# Reshaping a nanobody against a bacterial YbjN domain-containing protein

The nanobody covered a surface of β-strands and adjoining loops on a bacterial YbjN domain-containing protein, where hydrophobic and aromatic side chains lay among polar and acidic ones. All structures and outcomes here were computed, and none was measured experimentally.

Target sequence: MAREELKSDSVSNHIYQTVIDFFKAEEWPFLEEEDESILYMNFKGENGEWSCLAKVKEEENQFIFYSLYPEAVPEEKRQGIAEFITRANYGTILGNFELDFDDGEIRYKTSIDVEGDSLSFALIQQMVYANVMMMDEYLPGIMAVIESEVEVKEAILQIEG

Starting nanobody: EVQLVESGGGLVQPGRSLTLSCAASGFTIDDYIMGWYRQAPGKQRELVAAISGPVTYYADSVKGRFTISRDNAKNSIYLQMNSLRPEDTALYYCAAVSQDDSEKKYWGQGTQVTVSS

Structure prediction before any mutation:
């Protein structure tokens, strides 16, 4: 074949390739959804196991990382979870918990816009590990609020002391 | 040798259901991230659903309609597809990546799902 393979410095996927290279270097296995620039991963913390998504919005120069709580919150528990994550988010420096009231999905989001700059391995590392550490730390409280009659304030005190 | 074999595809009317199966051989699915992809003509492969241990993921386009599951005794995963729409028409692939060796990634041959009246 006469035409050689081009180097992968394509502007259209520069951030996405950097993120892929990061997770390969970290030896995180992932499934790729290339059309949407998403990597699907699993993370096992000390308190549980959950899915993670790394998403790149190349034209917007954005990287987003999500930790996804494994189960939908039952409708009757969503108000309690809303209070729980509001309390957990207060004072949090990097990222935040989100609840979709319509389907009960909880996720922790960290994101960065690097317009005018570049996305480094160091930035990705901070966003990813702060994210999974927050989900791991608060996972028992989320479970307590969903699965028991624990007061939301009590669930927070058990984690934050 | 490693194989992933999909089955259960076919032609169905909108609003109906299908169940896809993916049987794995040459490895046990316990330590793998398993996924279903689909590819419509002229489009890239789309990750539809994934399962790793007890943890599941679904693309927004199928959330609430599709359910991924696994049966370790049969070394298989399944995709239950309800409320099918014409835009679900695609070749559906099973994929696996090892949690112990991220370079070990396997693909099935695919099974065709066509949703048309």
């Amino acid at each position: 074949m006469a035409r050689e393979e081009l180097k992968s410095d394509s502007v259209s996927n520069h951030i996405y390739q950097t993120v892929i290279d990061f997770f390969k270097a970290e030896e995180w296995p992932f499934l790729e959804e290339e059309d949407e620039s998403i990597l699907y991963m699993n993370f096992k913390g000390e308190n549980g196991e959950w899915s993670c998504l790394a998403k790149v919005k190349e034209e917007e120069n954005q990287f987003i990382f999500y930790s996804l709580y494994p189960e939908a919150v039952p409708e009757e528990k969503r108000q309690g979870i809303a209070e729980f994550i509001t309390r957990a988010n207060y004072g949090t420096i990097l990222g935040n918990f989100e609840l979709d009231f319509d389907d009960g999905e909880i996720r922790y989001k960290t994101s960065i816009d690097v317009e005018g700059d570049s996305l480094s391995f160091a930035l990705i590392q901070q966003m990813v590990y702060a994210n999974v550490m927050m989900m791991d730390e608060y996972l028992p409280g989320i479970m307590a609020v969903i699965e028991s009659e624990v007061e939301v304030k009590e669930a927070i005190l058990q984690i934050e002391g | 040798e490693v194989q992933l074999v999909e089955s259960g595809g076919g032609l169905v009317q909108p609003g109906r259901s299908l169940t896809l199966s993916c049987a794995a051989s040459g490895f046990t699915i316990d330590d793998y991230i398993m996924g279903w992809y689909r590819q419509a003509p002229g489009k890239q492969r789309e990750l539809v659903a994934a399962i790793s241990g007890p943890v599941t993921y679904y693309a927004d386009s199928v959330k609430g309609r599709f359910t991924i599951s696994r049966d370790n005794a049969k070394n298989s995963i399944y995709l239950q597809m309800n409320s099918l729409r014409p835009e679900d028409t695609a070749l559906y692939y099973c994929a696996a990546v090892s949690q112990d060796d991220s370079e070990k990634k396997y693909w099935g041959q695919g099974t065709q799902v066509t949703v048309s009246s």

Numbering runs sequentially along each chain, without an antibody scheme. Every mutation was made in the binder, on the best design so far, called the baseline.

## 1. Val55Ser

Val55, in CDR2, rested against target Glu49, Trp50 and Ser51. Val55Ser was predicted to improve binding and became the baseline.

Serine kept the contact with target Ser51 and formed a backbone hydrogen bond to target Tyr40, while binder Ile33 gained target Met41 and Asn42. The loop probably settled better against the strands.

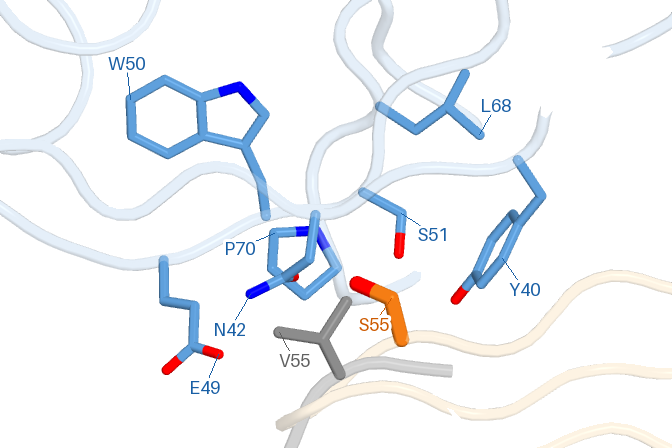
Val55Ser, with the old side chain gray, the new one orange and target residues, including Tyr40 and Ser51, blue. Dashes in these pictures mark polar contacts in a single prediction; the discussion ignores those that don't recur across predictions.

## 2. Tyr32Phe/Pro54Gly/Lys105Tyr

Tyr32 in CDR1 had no lasting contact, Pro54 in CDR2 touched target Glu49 and Pro70, and Lys105 in CDR3 hydrogen-bonded to the backbone of target Phe30. The mutant outperformed the baseline in predicted binding, and all three mutations were carried forward.

Phe32 stayed unengaged and Tyr105 kept the backbone bond. Gly54 bonded through its backbone to target Asn42, and binder Ser52 gained hydrogen bonds to target Tyr40 and Ser51. Glycine's flexibility may have helped, though its contribution was not isolated.

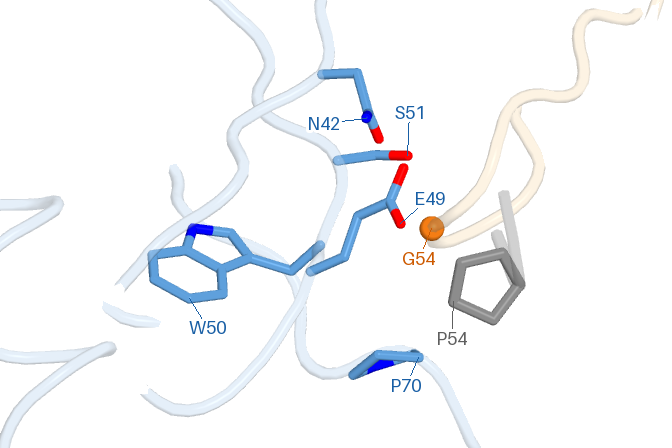
Pro54Gly beside target Asn42, Glu49 and Pro70.

## 3. Phe32Tyr/Ser98Asp/Gln99Leu

Phe32 had no steady partner. In CDR3, Ser98 grazed target Pro29, while Gln99 touched it and hydrogen-bonded to target Asn42. The computed verdict was detrimental, so the baseline stood.

The pose shifted, Leu99 met target Glu33, Glu36 and Ile38, and neither Tyr32 nor Asp98 engaged. Losing the glutamine's amide was a plausible cause.

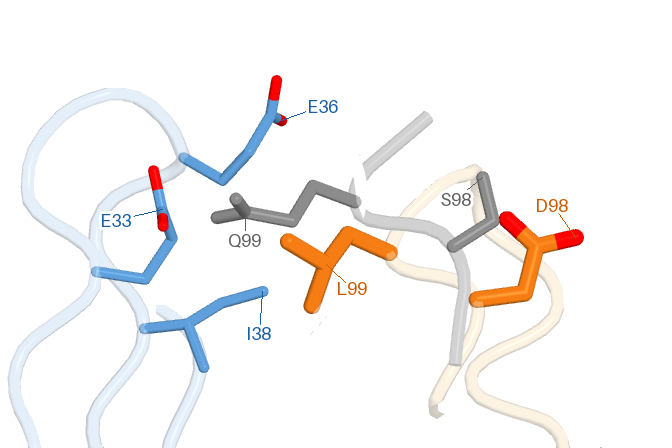
Gln99Leu and Ser98Asp with target Glu33, Glu36 and Ile38, the old binder overlaid on the new pose.

## 4. Ile33His/Thr56Glu

Ile33 in CDR1 lay against target Pro29, Leu31, Tyr40, Met41 and Asn42, whereas Thr56 in CDR2 only brushed that tyrosine. Modelled with the target, this mutant seemed a far weaker binder and was dropped.

It could not be placed reliably. Polar histidine may have suited the largely hydrophobic patch poorly, or the acidic surface may have repelled glutamate.

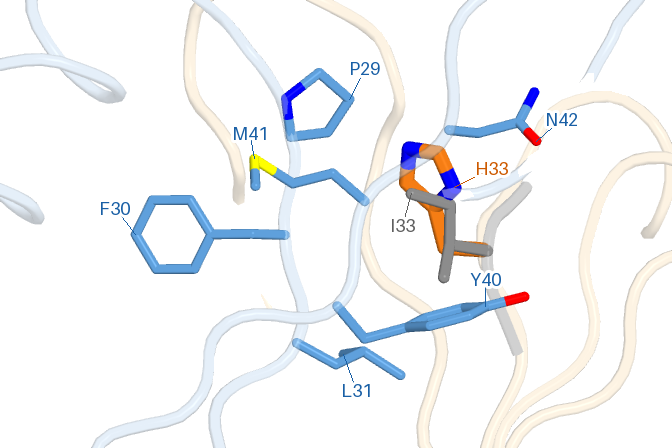
Ile33His laid onto the earlier pose, among target Pro29, Leu31 and Tyr40.

## 5. Gly54Pro/Ser55Leu/Ser102Pro

Gly54 hydrogen-bonded to target Asn42, and Ser55 to target Tyr40, Ser51, Leu68 and Tyr69. Ser102 in CDR3 touched target Glu27 and Pro29. The mutations loosened the predicted hold and were discarded.

Pro102 kept the serine's partners, but Pro54 and Leu55 made none of those hydrogen bonds, the leucine instead leaning on target Asn42, Glu49, Trp50 and Pro70. The cost therefore probably arose in CDR2.

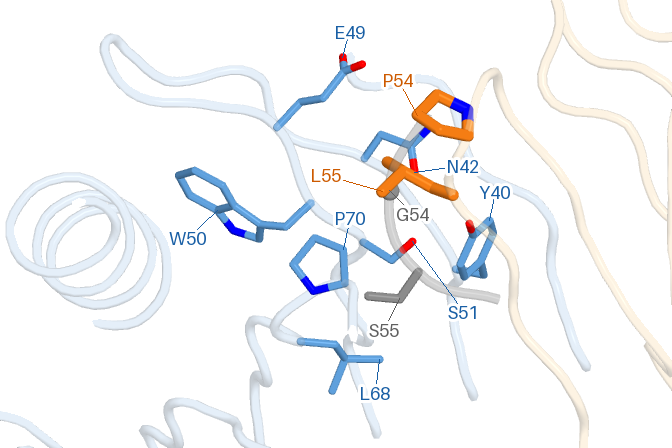
Ser55Leu and Gly54Pro near target Tyr40, Asn42, Glu49 and Pro70.

## 6. Gln99Leu

Gln99 touched target Pro29 and hydrogen-bonded to target Asn42. With Gln99Leu alone, predicted affinity fell far below the baseline, so glutamine stayed.

The binder adopted a different pose, with Leu99 against target Glu33 and Glu36. Leucine's side chain cannot form hydrogen bonds, which suggested that the amide helped anchor CDR3.

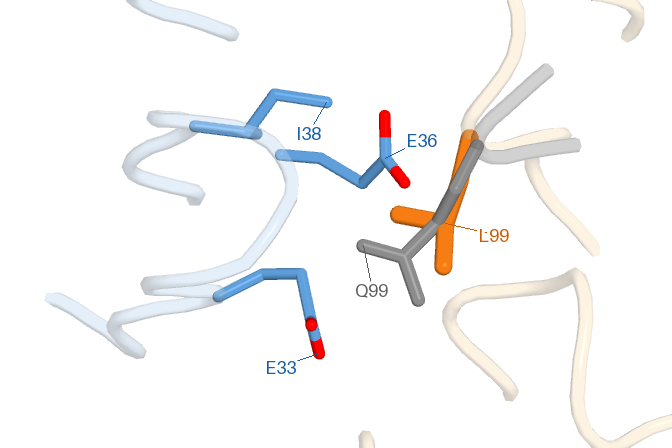
Gln99Leu with target Glu33, Glu36 and Ile38, the old binder overlaid on the new pose.

## 7. Val97Gln

Val97 in CDR3 sat on target Pro29, Phe30 and Leu31. Val97Gln was predicted to make the nanobody bind worse and was not kept.

Glutamine still reached target Pro29 and Leu31 but lost Phe30, and binder Ser102 lost its contacts. A compact hydrophobic side chain apparently fitted this patch better than a longer polar one.

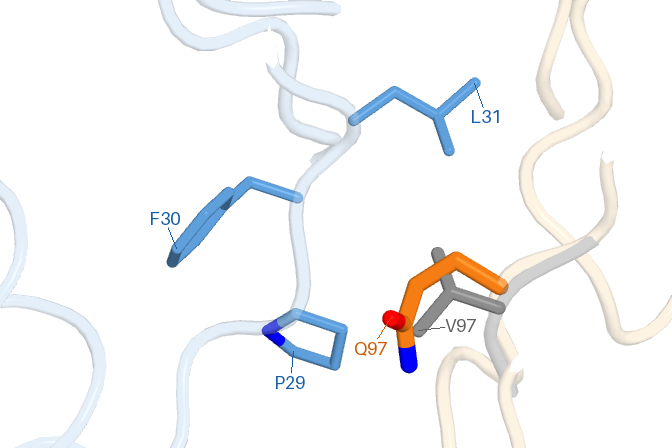
Val97Gln against target Pro29, Phe30 and Leu31.

## 8. Ala50Leu/Tyr57Arg

Both CDR2 residues contacted target Tyr40, and Tyr57 also met target Ile38 and Leu53. The baseline remained by far the better predicted binder.

No dependable pose emerged. Leucine may have crowded the target's tyrosine, or arginine may have sacrificed aromatic packing.

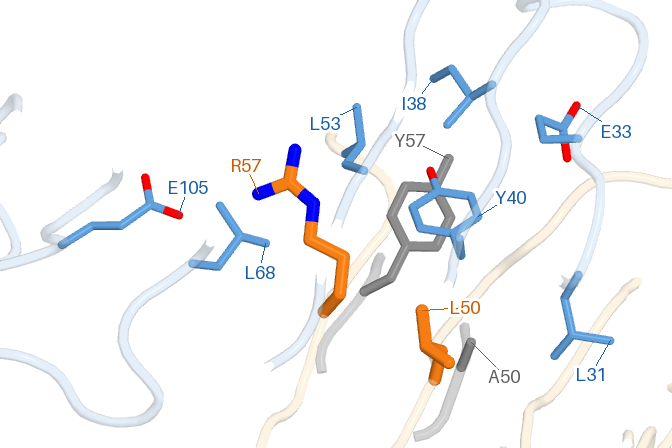
Tyr57Arg and Ala50Leu with target Ile38, Tyr40 and Leu53.

## 9. Thr56Asn/Ser102Pro

Thr56 skimmed target Tyr40, and Ser102 lay against target Glu27 and Pro29. The pair was computed to be beneficial and entered the baseline.

Both new residues kept the same partners, and some contacts elsewhere disappeared, including the bond from binder Gly54 to target Asn42. The contacts did not explain the gain, although proline might have stiffened CDR3.

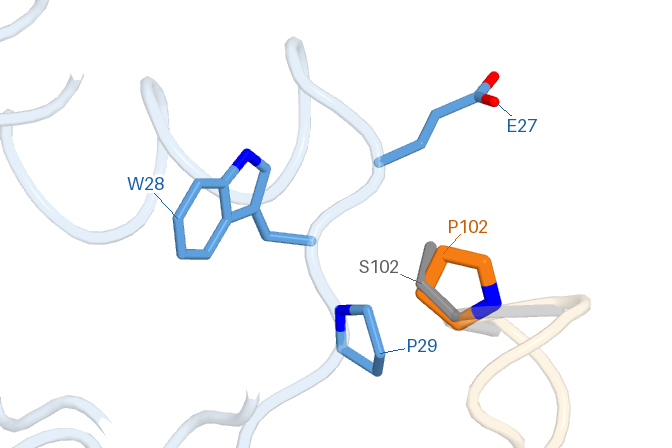
Ser102Pro beside target Glu27, Trp28 and Pro29.

## 10. Gly54His/Ser55Leu/Pro102Lys

Gly54 lightly touched target Asn42, Trp50, Ser51 and Pro70. Ser55 hydrogen-bonded to target Tyr40, Ser51 and Tyr69, and Pro102 met target Glu27 and Pro29. The modelled mutant appeared to bind far more weakly and was set aside.

Its placement was uncertain, so crowding at the CDR2 turn remained only a possible explanation.

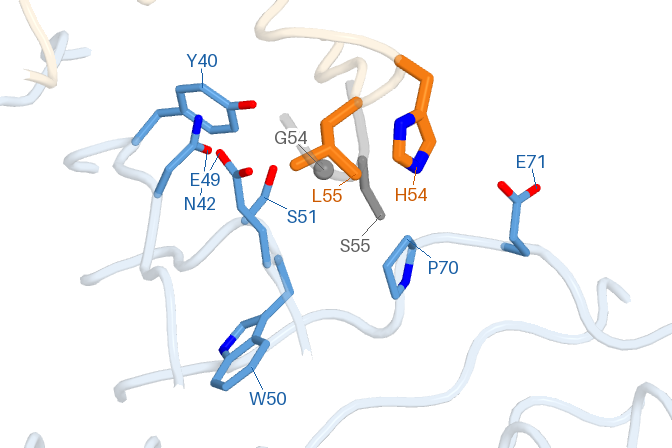
Ser55Leu and Gly54His with target Tyr40, Asn42, Ser51 and Pro70.

## 11. Ser52Trp/Gly53Asn

In CDR2, Ser52 hydrogen-bonded to target Tyr40, Asn42 and Ser51, while Gly53 grazed target Asn42 and Glu49. These mutations left the expected grip much looser, and the baseline stood.

Trp52 kept the backbone bond to target Tyr40 and a bond to Asn42, but lost the serine's other bonds. Asn53 made only glancing contact. The small hydroxyl was probably hard to replace.

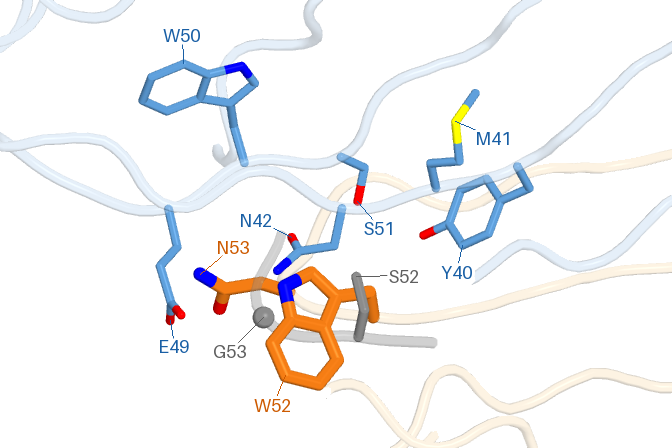
Ser52Trp and Gly53Asn near target Tyr40, Asn42 and Ser51.

## 12. Gly53His/Ser55Met/Pro102Asn

Gly53 hardly reached the target, Ser55 combined its hydrogen bonds with packing against target Leu68, and Pro102 touched target Glu27 and Pro29. Predicted affinity roughly matched the baseline, which was retained.

His53 met target Glu49, and Asn102 kept the proline's partners. Met55 preserved the backbone bonds to target Tyr40 and Ser51, suggesting that a longer side chain was tolerable while those survived.

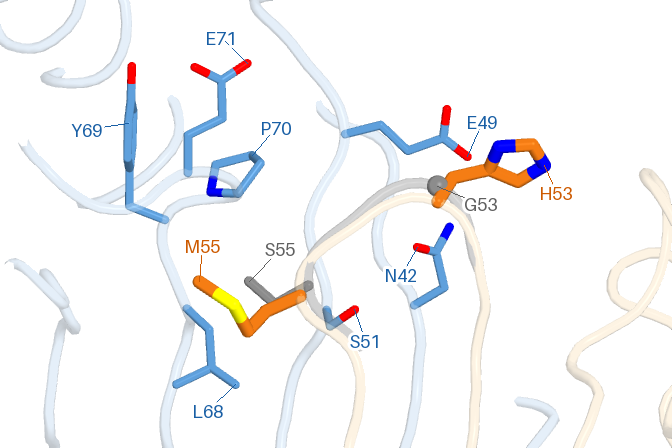
Ser55Met and Gly53His with target Glu49, Ser51, Leu68 and Glu71.

## 13. Ser52Tyr/Gly53Lys

Ser52 bonded to target Tyr40, Asn42 and Ser51, and Gly53 brushed target Asn42 and Glu49. The mutant was predicted to bind far worse and was rejected.

Tyr52 hydrogen-bonded to target Glu49, and Lys53 formed a salt bridge with it. These additions apparently could not repay the loss of the serine's side-chain bonds and of binder Ser55's links to target Ser51, Leu68 and Tyr69.

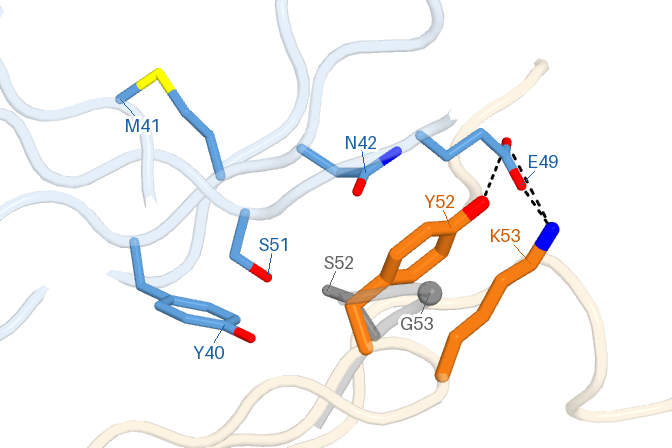
Ser52Tyr and Gly53Lys near target Tyr40, Asn42 and Glu49.

## 14. Gly54Arg/Asn56Thr

Gly54 skimmed target Asn42, Trp50, Ser51 and Pro70, and Asn56 just reached target Tyr40. The baseline kept its place as a much better predicted binder.

Arg54 formed a salt bridge with target Glu71, but binder Ser52 and Ser55 lost hydrogen bonds. Thr56, still marginal, had served in earlier baselines, so arginine disturbing the turn seemed the likelier main cause.

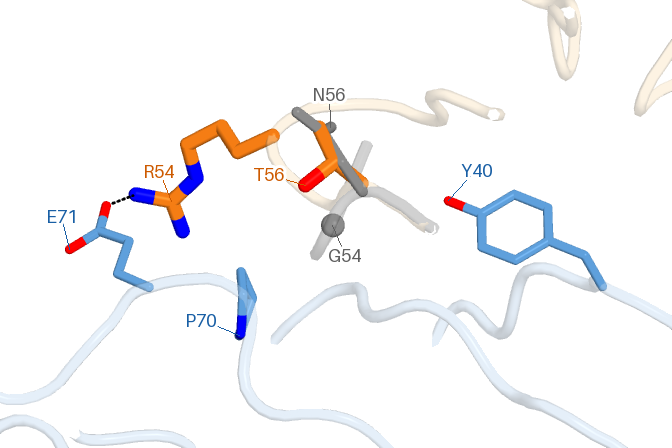
Gly54Arg and Asn56Thr with target Tyr40, Pro70 and Glu71, the old binder overlaid on the new pose.

## 15. Met34Val/Ser55Thr

Met34 in CDR1 grazed target Leu31, while Ser55 bonded to target Tyr40, Ser51 and Tyr69. The computed effect was inconsequential, and neither mutation was adopted.

Val34 remained peripheral, and Thr55 reproduced the serine's contacts, probably because it also carries a hydroxyl.

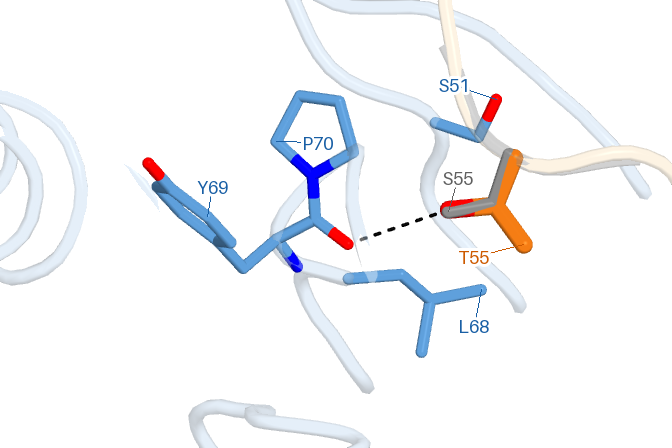
Ser55Thr beside target Ser51, Leu68 and Tyr69.

## The final design and what the target favored

The best design was mutant 9, carrying Tyr32Phe/Pro54Gly/Val55Ser/Thr56Asn/Ser102Pro/Lys105Tyr. It was predicted to bind far better than the start, with a confidently modelled interface.

Final nanobody: EVQLVESGGGLVQPGRSLTLSCAASGFTIDDFIMGWYRQAPGKQRELVAAISGGSNYYADSVKGRFTISRDNAKNSIYLQMNSLRPEDTALYYCAAVSQDDPEKYYWGQGTQVTVSS

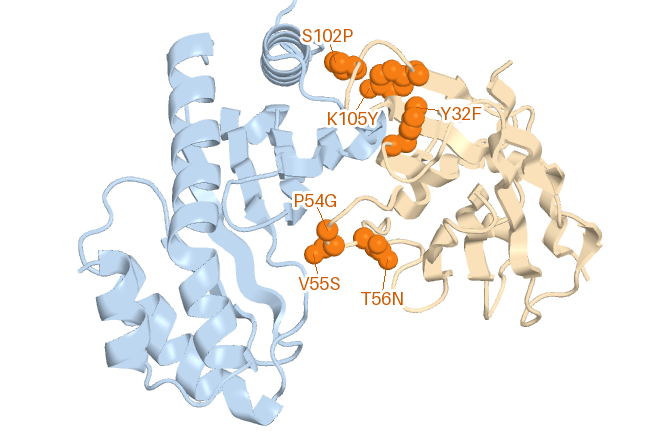
The final complex, with the target pale blue, the binder pale orange and the mutated side chains as orange spheres.

The predictions favored a CDR2 hydrogen-bonded to target Tyr40, Asn42 and Ser51, with serine at binder position 52, glycine at 54, and a residue at 55 that preserved the backbone bonds, such as serine or threonine. They also favored hydrophobic Ile33 and Val97 over target Pro29 and Leu31, small Ala50 and aromatic Tyr57 against target Tyr40, and the amide of Gln99 at target Asn42. Only positions 55, 97 and 99 were tested alone, so the other preferences are less certain.

The predictions argued against aromatic bulk at binder position 52, proline or large residues at 54, leucine at 55 or 99, and polar replacements on the hydrophobic patch. New salt bridges to the target's glutamates did not compensate for disrupted CDR2 hydrogen bonds.